Biochemist: How does a binder grip a surface that mixes exposed hydrophobic side chains and backbone groups with charges of both signs? That is the problem on our target, an (S)-ureidoglycine aminohydrolase cupin domain-containing protein from Chloroflexota.

The target sequence is: MSNQDGLIRSIDPHSAVLDSWPITERDILQGTPAASGKVLWQSDNQCLLNGVWSCTPGSFEFDFTWDETIYFINGRVEISDESGHSQIYNGGDYIHITKGTKTVWKVKQKILKVFYIRSDDPVVF

The starting minibinder, of 84 residues, is: SNLLPALVVTRDVQRVIYDSDDPADHEAAIAAVKKQIEEQKEKLANETDAENREDYAEMVVHLKKLLKKVKAKKKEVKANLAAQ

Predicted structure:
């Protein structure tokens, strides 16, 4: 259970109830990936935020309009960019995706991740 | 990634299905999907890693479903044009 009212905030990613953050149908490339998430904290100007995200197997495209740092708690995903670079990530991996990166994700095993977003513009989910 | 070309074709063909009523676009999309089916089958035939083989086999099944969708869109659009 998260504590979002105090100066110190927390979520237990393994037991938190995540809200549906559906992937736009036009961006789904294979299968029926279903994403969910929860924001832990967002700055007053809405440009910085962190939280938890989960996604079931499937493939989708995602164009990063913000910088995002990700720690994968568990799961298995292949992430490719438009240059053709491709890498498999698993639980324990810590990555950064820079604003402007156009990606394709193939979730092979359900993902649980924590993330931190830095954006030039307010972020609304 | 050895799946990325097929995923890119999927993206491009889905955009054609959603956004185009031009039969020439549908014909090009059908050809692209057929080509990717054969390329993925070749990757499967040459692959020994079990996880990679599963990925290629799943992709072939997916691409065959995609081919049916674009053929259905082409048929629908041609029928609509003939009724006008």
């Amino acid at each position: 259970m998260s504590n979002q009212d105090g100066l110190i905030r927390s979520i237990d990613p393994h037991s938190a109830v995540l809200d549906s953050w559906p992937i736009t149908e036009r961006d789904i490339l294979q299968g029926t990936p279903a994403a969910s998430g929860k924001v832990l904290w967002q700055s007053d100007n809405q440009c910085l935020l962190n939280g938890v995200w989960s996604c079931t197997p499937g493939s989708f495209e995602f164009d990063f309009t913000w910088d995002e740092t990700i720690y994968f708690i568990n799961g298995r995903v292949e992430i490719s960019d438009e240059s053709g670079h491709s890498q498999i990530y698993n639980g324990g991996d810590y990555i950064h995706i820079t604003k402007g990166t156009k990606t394709v994700w193939k979730v092979k095993q359900k993902i649980l991740k924590v993330f931190y977003i830095r954006s030039d513009d307010p972020v609304v989910f | 990634s050895n799946l990325l070309p097929a995923l890119v074709v999927t993206r491009d063909v889905q955009r054609v299905i959603y956004d185009s009523d031009d039969p020439a676009d549908h014909e090009a999309a059908i050809a692209a999907v057929k080509k990717q089916i054969e390329e993925q089958k070749e990757k499967l035939a040459n692959e020994t890693d079990a996880e990679n083989r599963e990925d290629y086999a799943e992709m072939v099944v997916h691409l065959k479903k995609l081919l049916k969708k674009v053929k259905a869109k082409k048929k629908e659009v041609k029928a609509n044009l003939a009724a006008q």

Structural biologist: Every structure and change in binding here is computed, not measured. Binder helix 1 lies across the target's Leu29 loop and the strand residue Val104, reaching Glu61 and Arg26. Helix 3 meets the same loop and the target's Arg76, Lys106 and Lys108. We compare each candidate with the parent sequence, meaning the best design so far.

Biochemist: Summarise the binding consequence of T10V.

Structural biologist: Predicted binding is essentially unaltered, so the parent sequence stays. In helix 1, valine replaces threonine's hydroxyl with a methyl, and both pack against the target's Leu29. Binder Asp55 also ends up near the like-charged target Glu78.

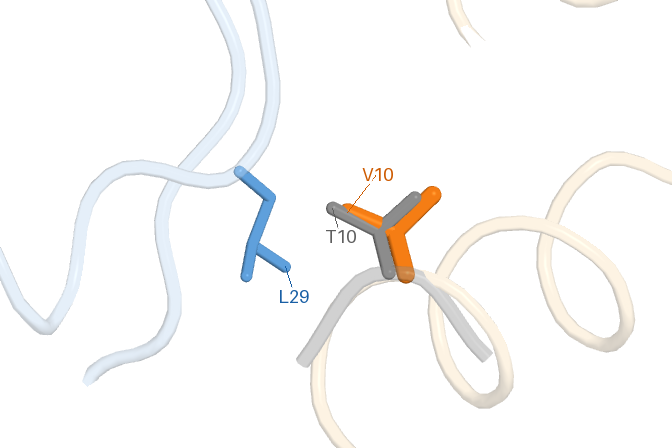
T10V beside target Leu29, with the old side chain gray, the new one orange and target residues blue. Dashes in these pictures mark polar contacts in a single prediction; the text counts only contacts that most of the models share.

Biochemist: Would you classify R15H as affinity-enhancing, affinity-reducing or neutral?

Structural biologist: Affinity-reducing, by prediction. Arg15 in helix 1 forms a salt bridge with the target's Glu61, whereas the shorter, mostly neutral histidine offers a hydrogen bond. Losing the charge pairing probably costs something in this setting.

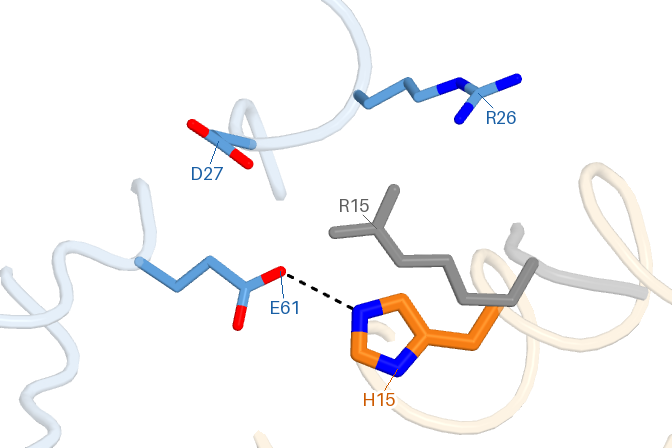
R15H with target Arg26, Asp27 and Glu61.

Biochemist: True or false: relative to the parent sequence, R11K/R15K would favor binding.

Structural biologist: False; it is expected to disfavor binding. Arg11, also in helix 1, packs against the target's Leu29 and Glu61. Lys11 forms a salt bridge with Glu61 but leaves Leu29, while Lys15 gives up Glu61 and only grazes target Arg26. Preserving charge alone appears insufficient.

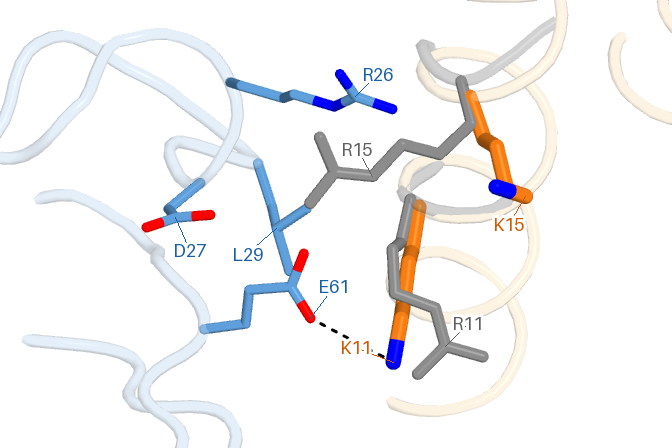
R11K/R15K with target Arg26, Asp27, Leu29 and Glu61.

Biochemist: Is binding enhanced by H62W?

Structural biologist: No, modelled binding is about the same. His62 in helix 3 hydrogen-bonds to the target's Leu29 backbone and rests on Gln30. The larger tryptophan covers Gln30 and Gly31 but loses that bond. Elsewhere the binder gains contacts with target Glu25 and loses its Glu58 salt bridge to Lys106, so the changes may cancel.

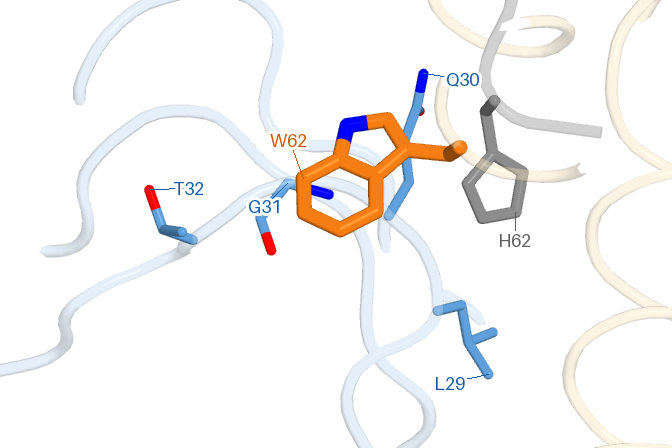
H62W with target Leu29, Gln30, Gly31 and Thr32.

Biochemist: Does S1Y/L3F enhance binding?

Structural biologist: No, it reduces predicted binding. The terminal Ser1 hardly reaches target Glu78, while Tyr1 lies against Gly84 and Ser86. In helix 1, Phe3 keeps leucine's contact with target Lys106 and adds Glu78. However, binder Glu51 and Glu58 lose their salt bridges to Lys108 and Lys106, which may outweigh the added packing.

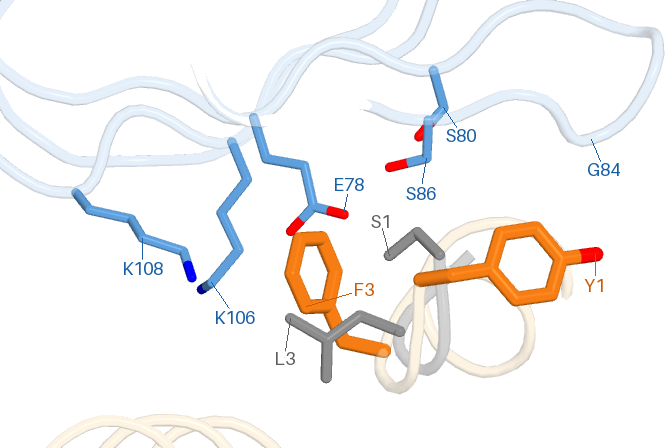
S1Y/L3F with target residues including Glu78, Gly84, Ser86 and Lys106.

Biochemist: What is the binding consequence of R11N/M59A?

Structural biologist: Greatly reduced predicted binding, with no reliable placement of the binder. In the parent sequence, Arg11 spans the target's Leu29 and Glu61, while Met59 in helix 3 just brushes Gln30. I suspect asparagine is too short to stand in for arginine, but this pair cannot separate the mutations.

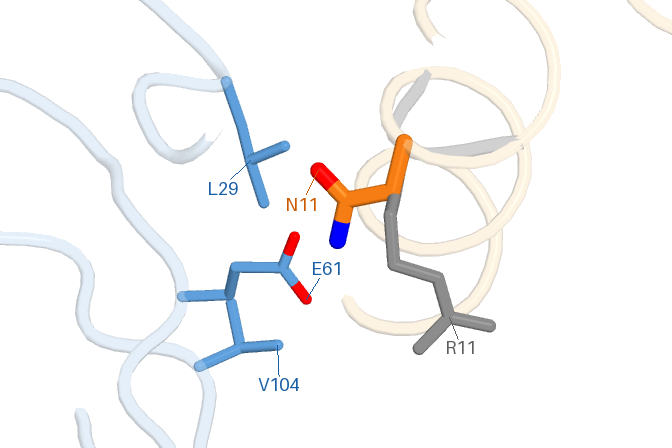
R11N laid onto the earlier design's pose, with target Leu29, Glu61 and Val104.

Biochemist: How would you classify L4I/E58Y?

Structural biologist: Strongly affinity-reducing in the prediction, and the bound arrangement becomes uncertain. Leu4 in helix 1 normally sits against the target's Ser80, Gly84 and Val104, and Glu58 in helix 3 pairs with Lys106. Isoleucine branches closer to the backbone and tyrosine removes the charge; either could be responsible.

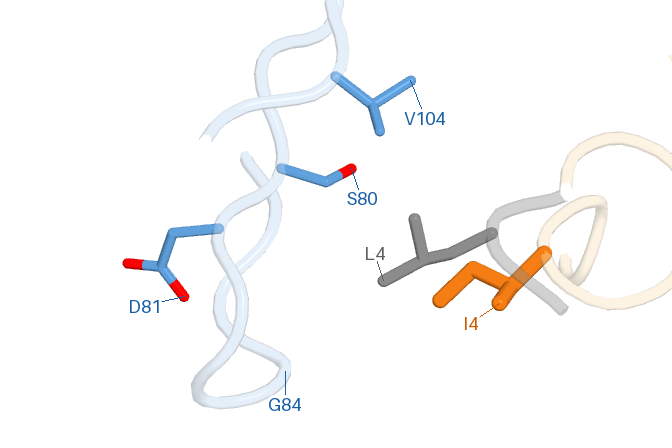
L4I with target Ser80, Asp81, Gly84 and Val104.

Biochemist: True or false: R15E/D19Y would favor binding.

Structural biologist: False; the prediction is weaker binding. Binder position 15 switches its salt bridge from target Glu61 to Arg26. One turn along helix 1, Tyr19 replaces aspartate's salt bridge to Arg26 with packing and a hydrogen bond. Binder Arg11 now pairs with Glu61, so both target charges still have partners, and the contacts don't readily explain the decline.

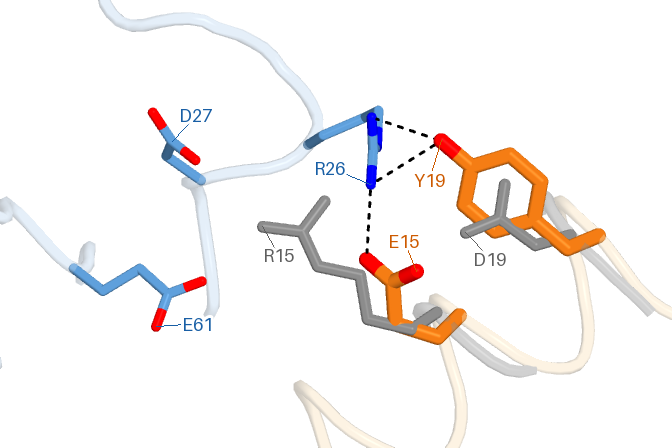
R15E/D19Y with target Arg26, Asp27 and Glu61.

Biochemist: Is binding enhanced by T10I/Q14Y?

Structural biologist: No, predicted binding is sharply diminished, and no convincing complex emerges. In the parent's helix 1, Thr10 touches target Leu29 and Gln14 hydrogen-bonds to the Ile28 backbone. Both replacements are bulkier and might crowd that loop, and tyrosine also removes the amide that makes the bond.

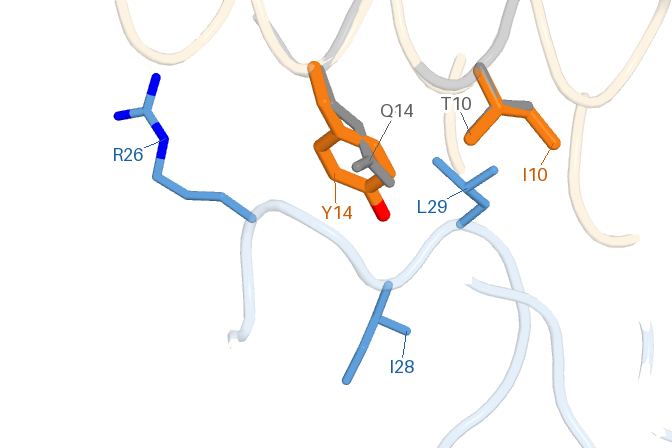
T10I/Q14Y laid onto the earlier design's pose, with target Arg26, Ile28 and Leu29.

Biochemist: Does T10V/H62W enhance binding?

Structural biologist: Yes, it enhances predicted binding and becomes the parent sequence. Val10 keeps the contact with target Leu29. Trp62 now retains histidine's hydrogen bond to the Leu29 backbone while packing against Leu29, Gln30 and Gly31. The binder's Ser1 backbone also bonds to target Glu78. Neither mutation helps alone, so they seem to cooperate, perhaps by enclosing Leu29 in a more hydrophobic setting.

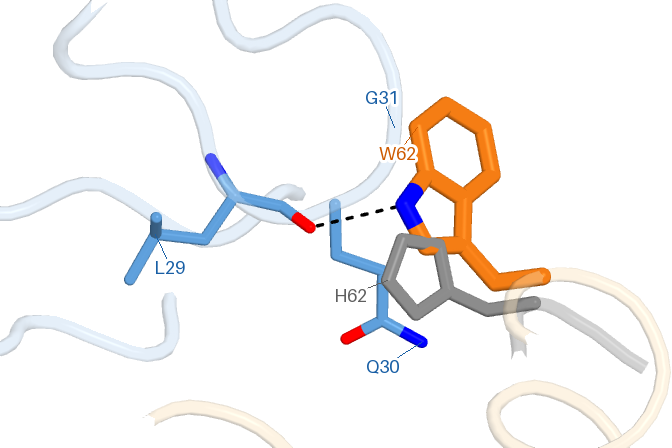
H62W in the T10V/H62W candidate, with target Leu29, Gln30 and Gly31.

Biochemist: Summarise the consequence of Y18R/W62N.

Structural biologist: Reduced binding is predicted. Arg18 in helix 1 packs against target Arg26 as tyrosine does, but brings a positive charge to it. Asn62 keeps the Leu29 backbone bond and the Gln30 contact, yet loses tryptophan's packing on Leu29 and Gly31. Giving up either aromatic surface could contribute.

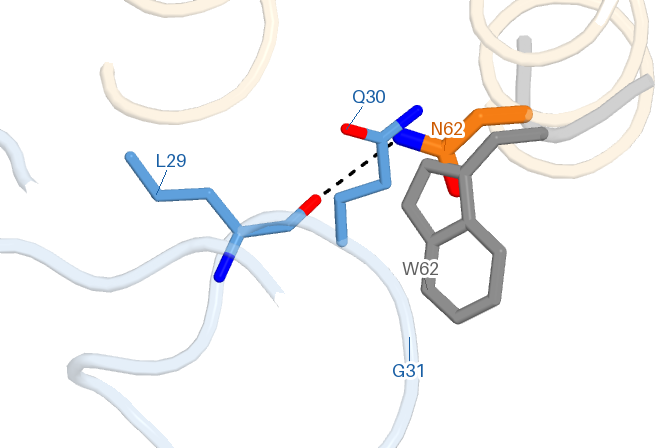
W62N with target Leu29, Gln30 and Gly31.

Biochemist: Is E51K affinity-enhancing, affinity-reducing or neutral?

Structural biologist: Markedly affinity-reducing, as modelled. Glu51 in helix 3 forms salt bridges with the target's Arg76 and Lys108, whereas lysine finds no lasting partner. The bond from binder Ser1 to Glu78 also disappears. That basic patch probably repels the reversed charge.

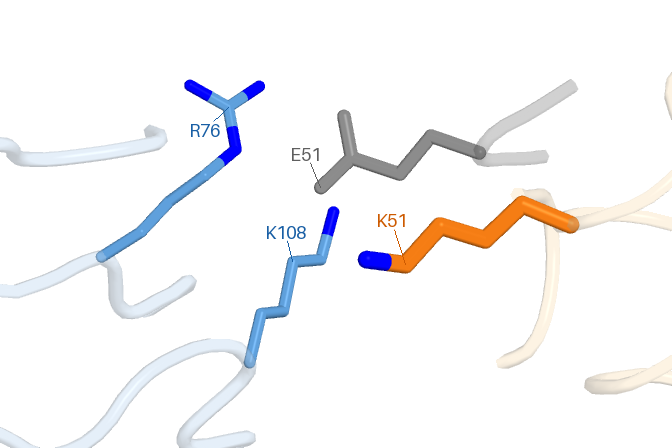
E51K with target Arg76 and Lys108.

Biochemist: True or false: R11Q would favor binding.

Structural biologist: False; it is predicted to disfavor binding severely, leaving no dependable pose. This single mutation isolates the binder's Arg11. Glutamine is shorter and uncharged, so I infer that the position needs arginine's reach across target Leu29 and its positive charge near Glu61. That also fits the lysine and asparagine candidates.

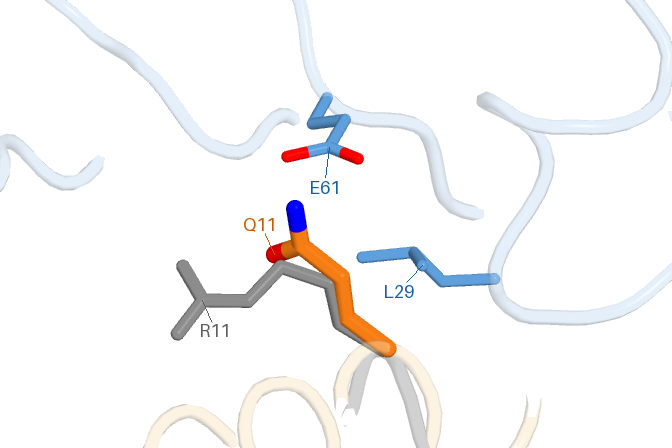
R11Q laid onto the earlier design's pose, with target Leu29 and Glu61.

Biochemist: Is binding enhanced by L7F/E51K?

Structural biologist: No, it is greatly diminished in the prediction. Phe7 in helix 1 keeps leucine's contacts with target Leu29 and Val104 and adds Ser59 and Lys106. Lys51 again loses the salt bridges, while binder Arg11 leaves Leu29 and Asp55 leaves Lys108. E51K does comparable harm alone, so we learn only that phenylalanine doesn't rescue it.

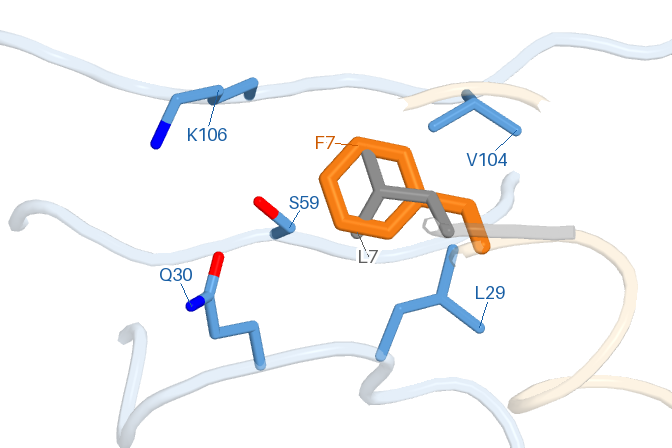
L7F with target Leu29, Gln30, Ser59, Val104 and Lys106.

Biochemist: Does Q14N enhance binding?

Structural biologist: Yes, predicted binding improves, and Asn14 joins the parent sequence. Glutamine hydrogen-bonds to the target's Ile28 backbone; asparagine, one methylene shorter, bonds to the backbone of both Ile28 and Arg26. Binder Tyr18 also gains packing on Glu25. The closer fit seems to outweigh losing the Glu51–Arg76 and Asp55–Lys108 salt bridges, and bringing binder Arg15 near target Arg26.

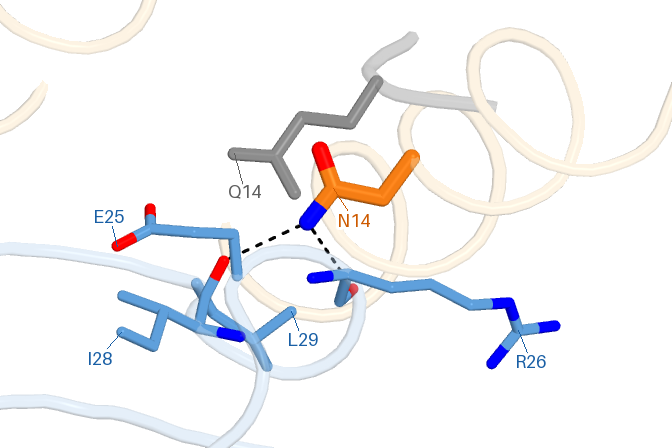
Q14N with target Glu25, Arg26, Ile28 and Leu29.

Biochemist: What is the binding consequence of R15H/A50P?

Structural biologist: Enhanced predicted binding, so both mutations enter the parent sequence. Arg15 pairs with target Glu61 but now sits near the like-charged Arg26. His15 packs against both and hydrogen-bonds to Glu61. Position 50, in helix 3, makes no persistent target contact as alanine or proline. R15H is unfavorable in the starting design, so relief of the newer repulsion may explain the difference, though an indirect effect of proline remains possible.

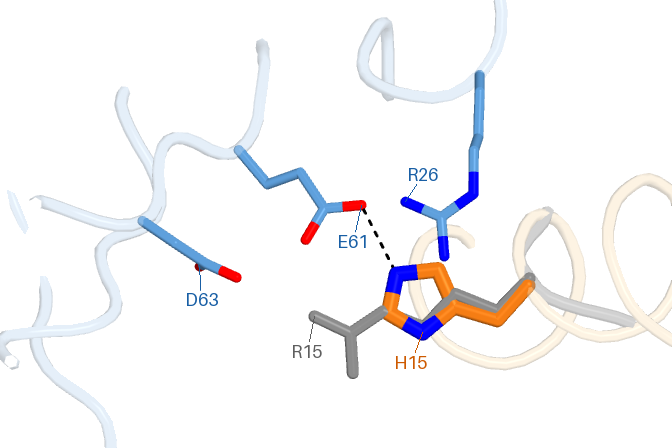
R15H with target Arg26, Glu61 and Asp63.

Biochemist: How would you classify Y18R?

Structural biologist: Strongly affinity-reducing, by prediction. Tyr18 lies against the target's Glu25 and Arg26. Arginine keeps only the Arg26 contact, placing like charges together, and binder Asn14 loses its backbone hydrogen bonds. Contacts gained by Ser1, Glu51 and Asp55 evidently don't compensate. The ring may help seat this end of helix 1.

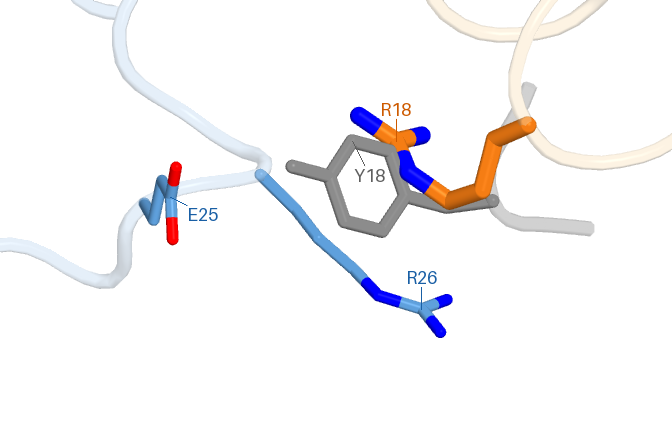
Y18R with target Glu25 and Arg26.

Biochemist: Which design comes out best overall?

Structural biologist: The one carrying T10V/Q14N/R15H/A50P/H62W. It is predicted to bind far better than the start, with a confidently modelled interface.

Its sequence is: SNLLPALVVVRDVNHVIYDSDDPADHEAAIAAVKKQIEEQKEKLANETDPENREDYAEMVVWLKKLLKKVKAKKKEVKANLAAQ

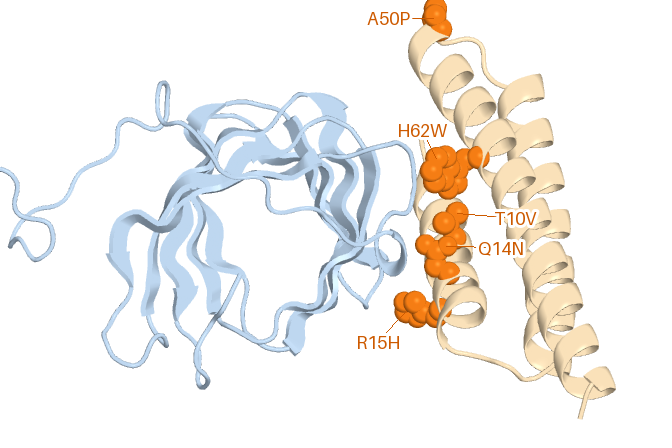
The final complex, with the target pale blue, the binder pale orange and side chains that differ from the start as orange spheres.

Biochemist: So what does this target want from a binder?

Structural biologist: The predictions favor hydrophobic cover around its Leu29, from binder Leu7, Val10 and Trp62, with Arg11 stretching across to Glu61. Binder Leu3, Leu4 and Met59 extend the packing to Lys106, Val104 and Gln30, though none is tested alone. The target's exposed backbone suits a short amide at binder position 14 and a hydrogen-bond donor at 62. Around its Arg26, the favored set is aromatic Tyr18, acidic Asp19 and, in the final setting with Asn14 and Pro50, His15.

They disfavor shortening Arg11, or putting positive charge at binder position 18 or 51, opposite basic target residues. Extra bulk along helix 1 brings no predicted gain in the combinations tried. They also favor judging mutations in context, since Val10 and Trp62 help only together.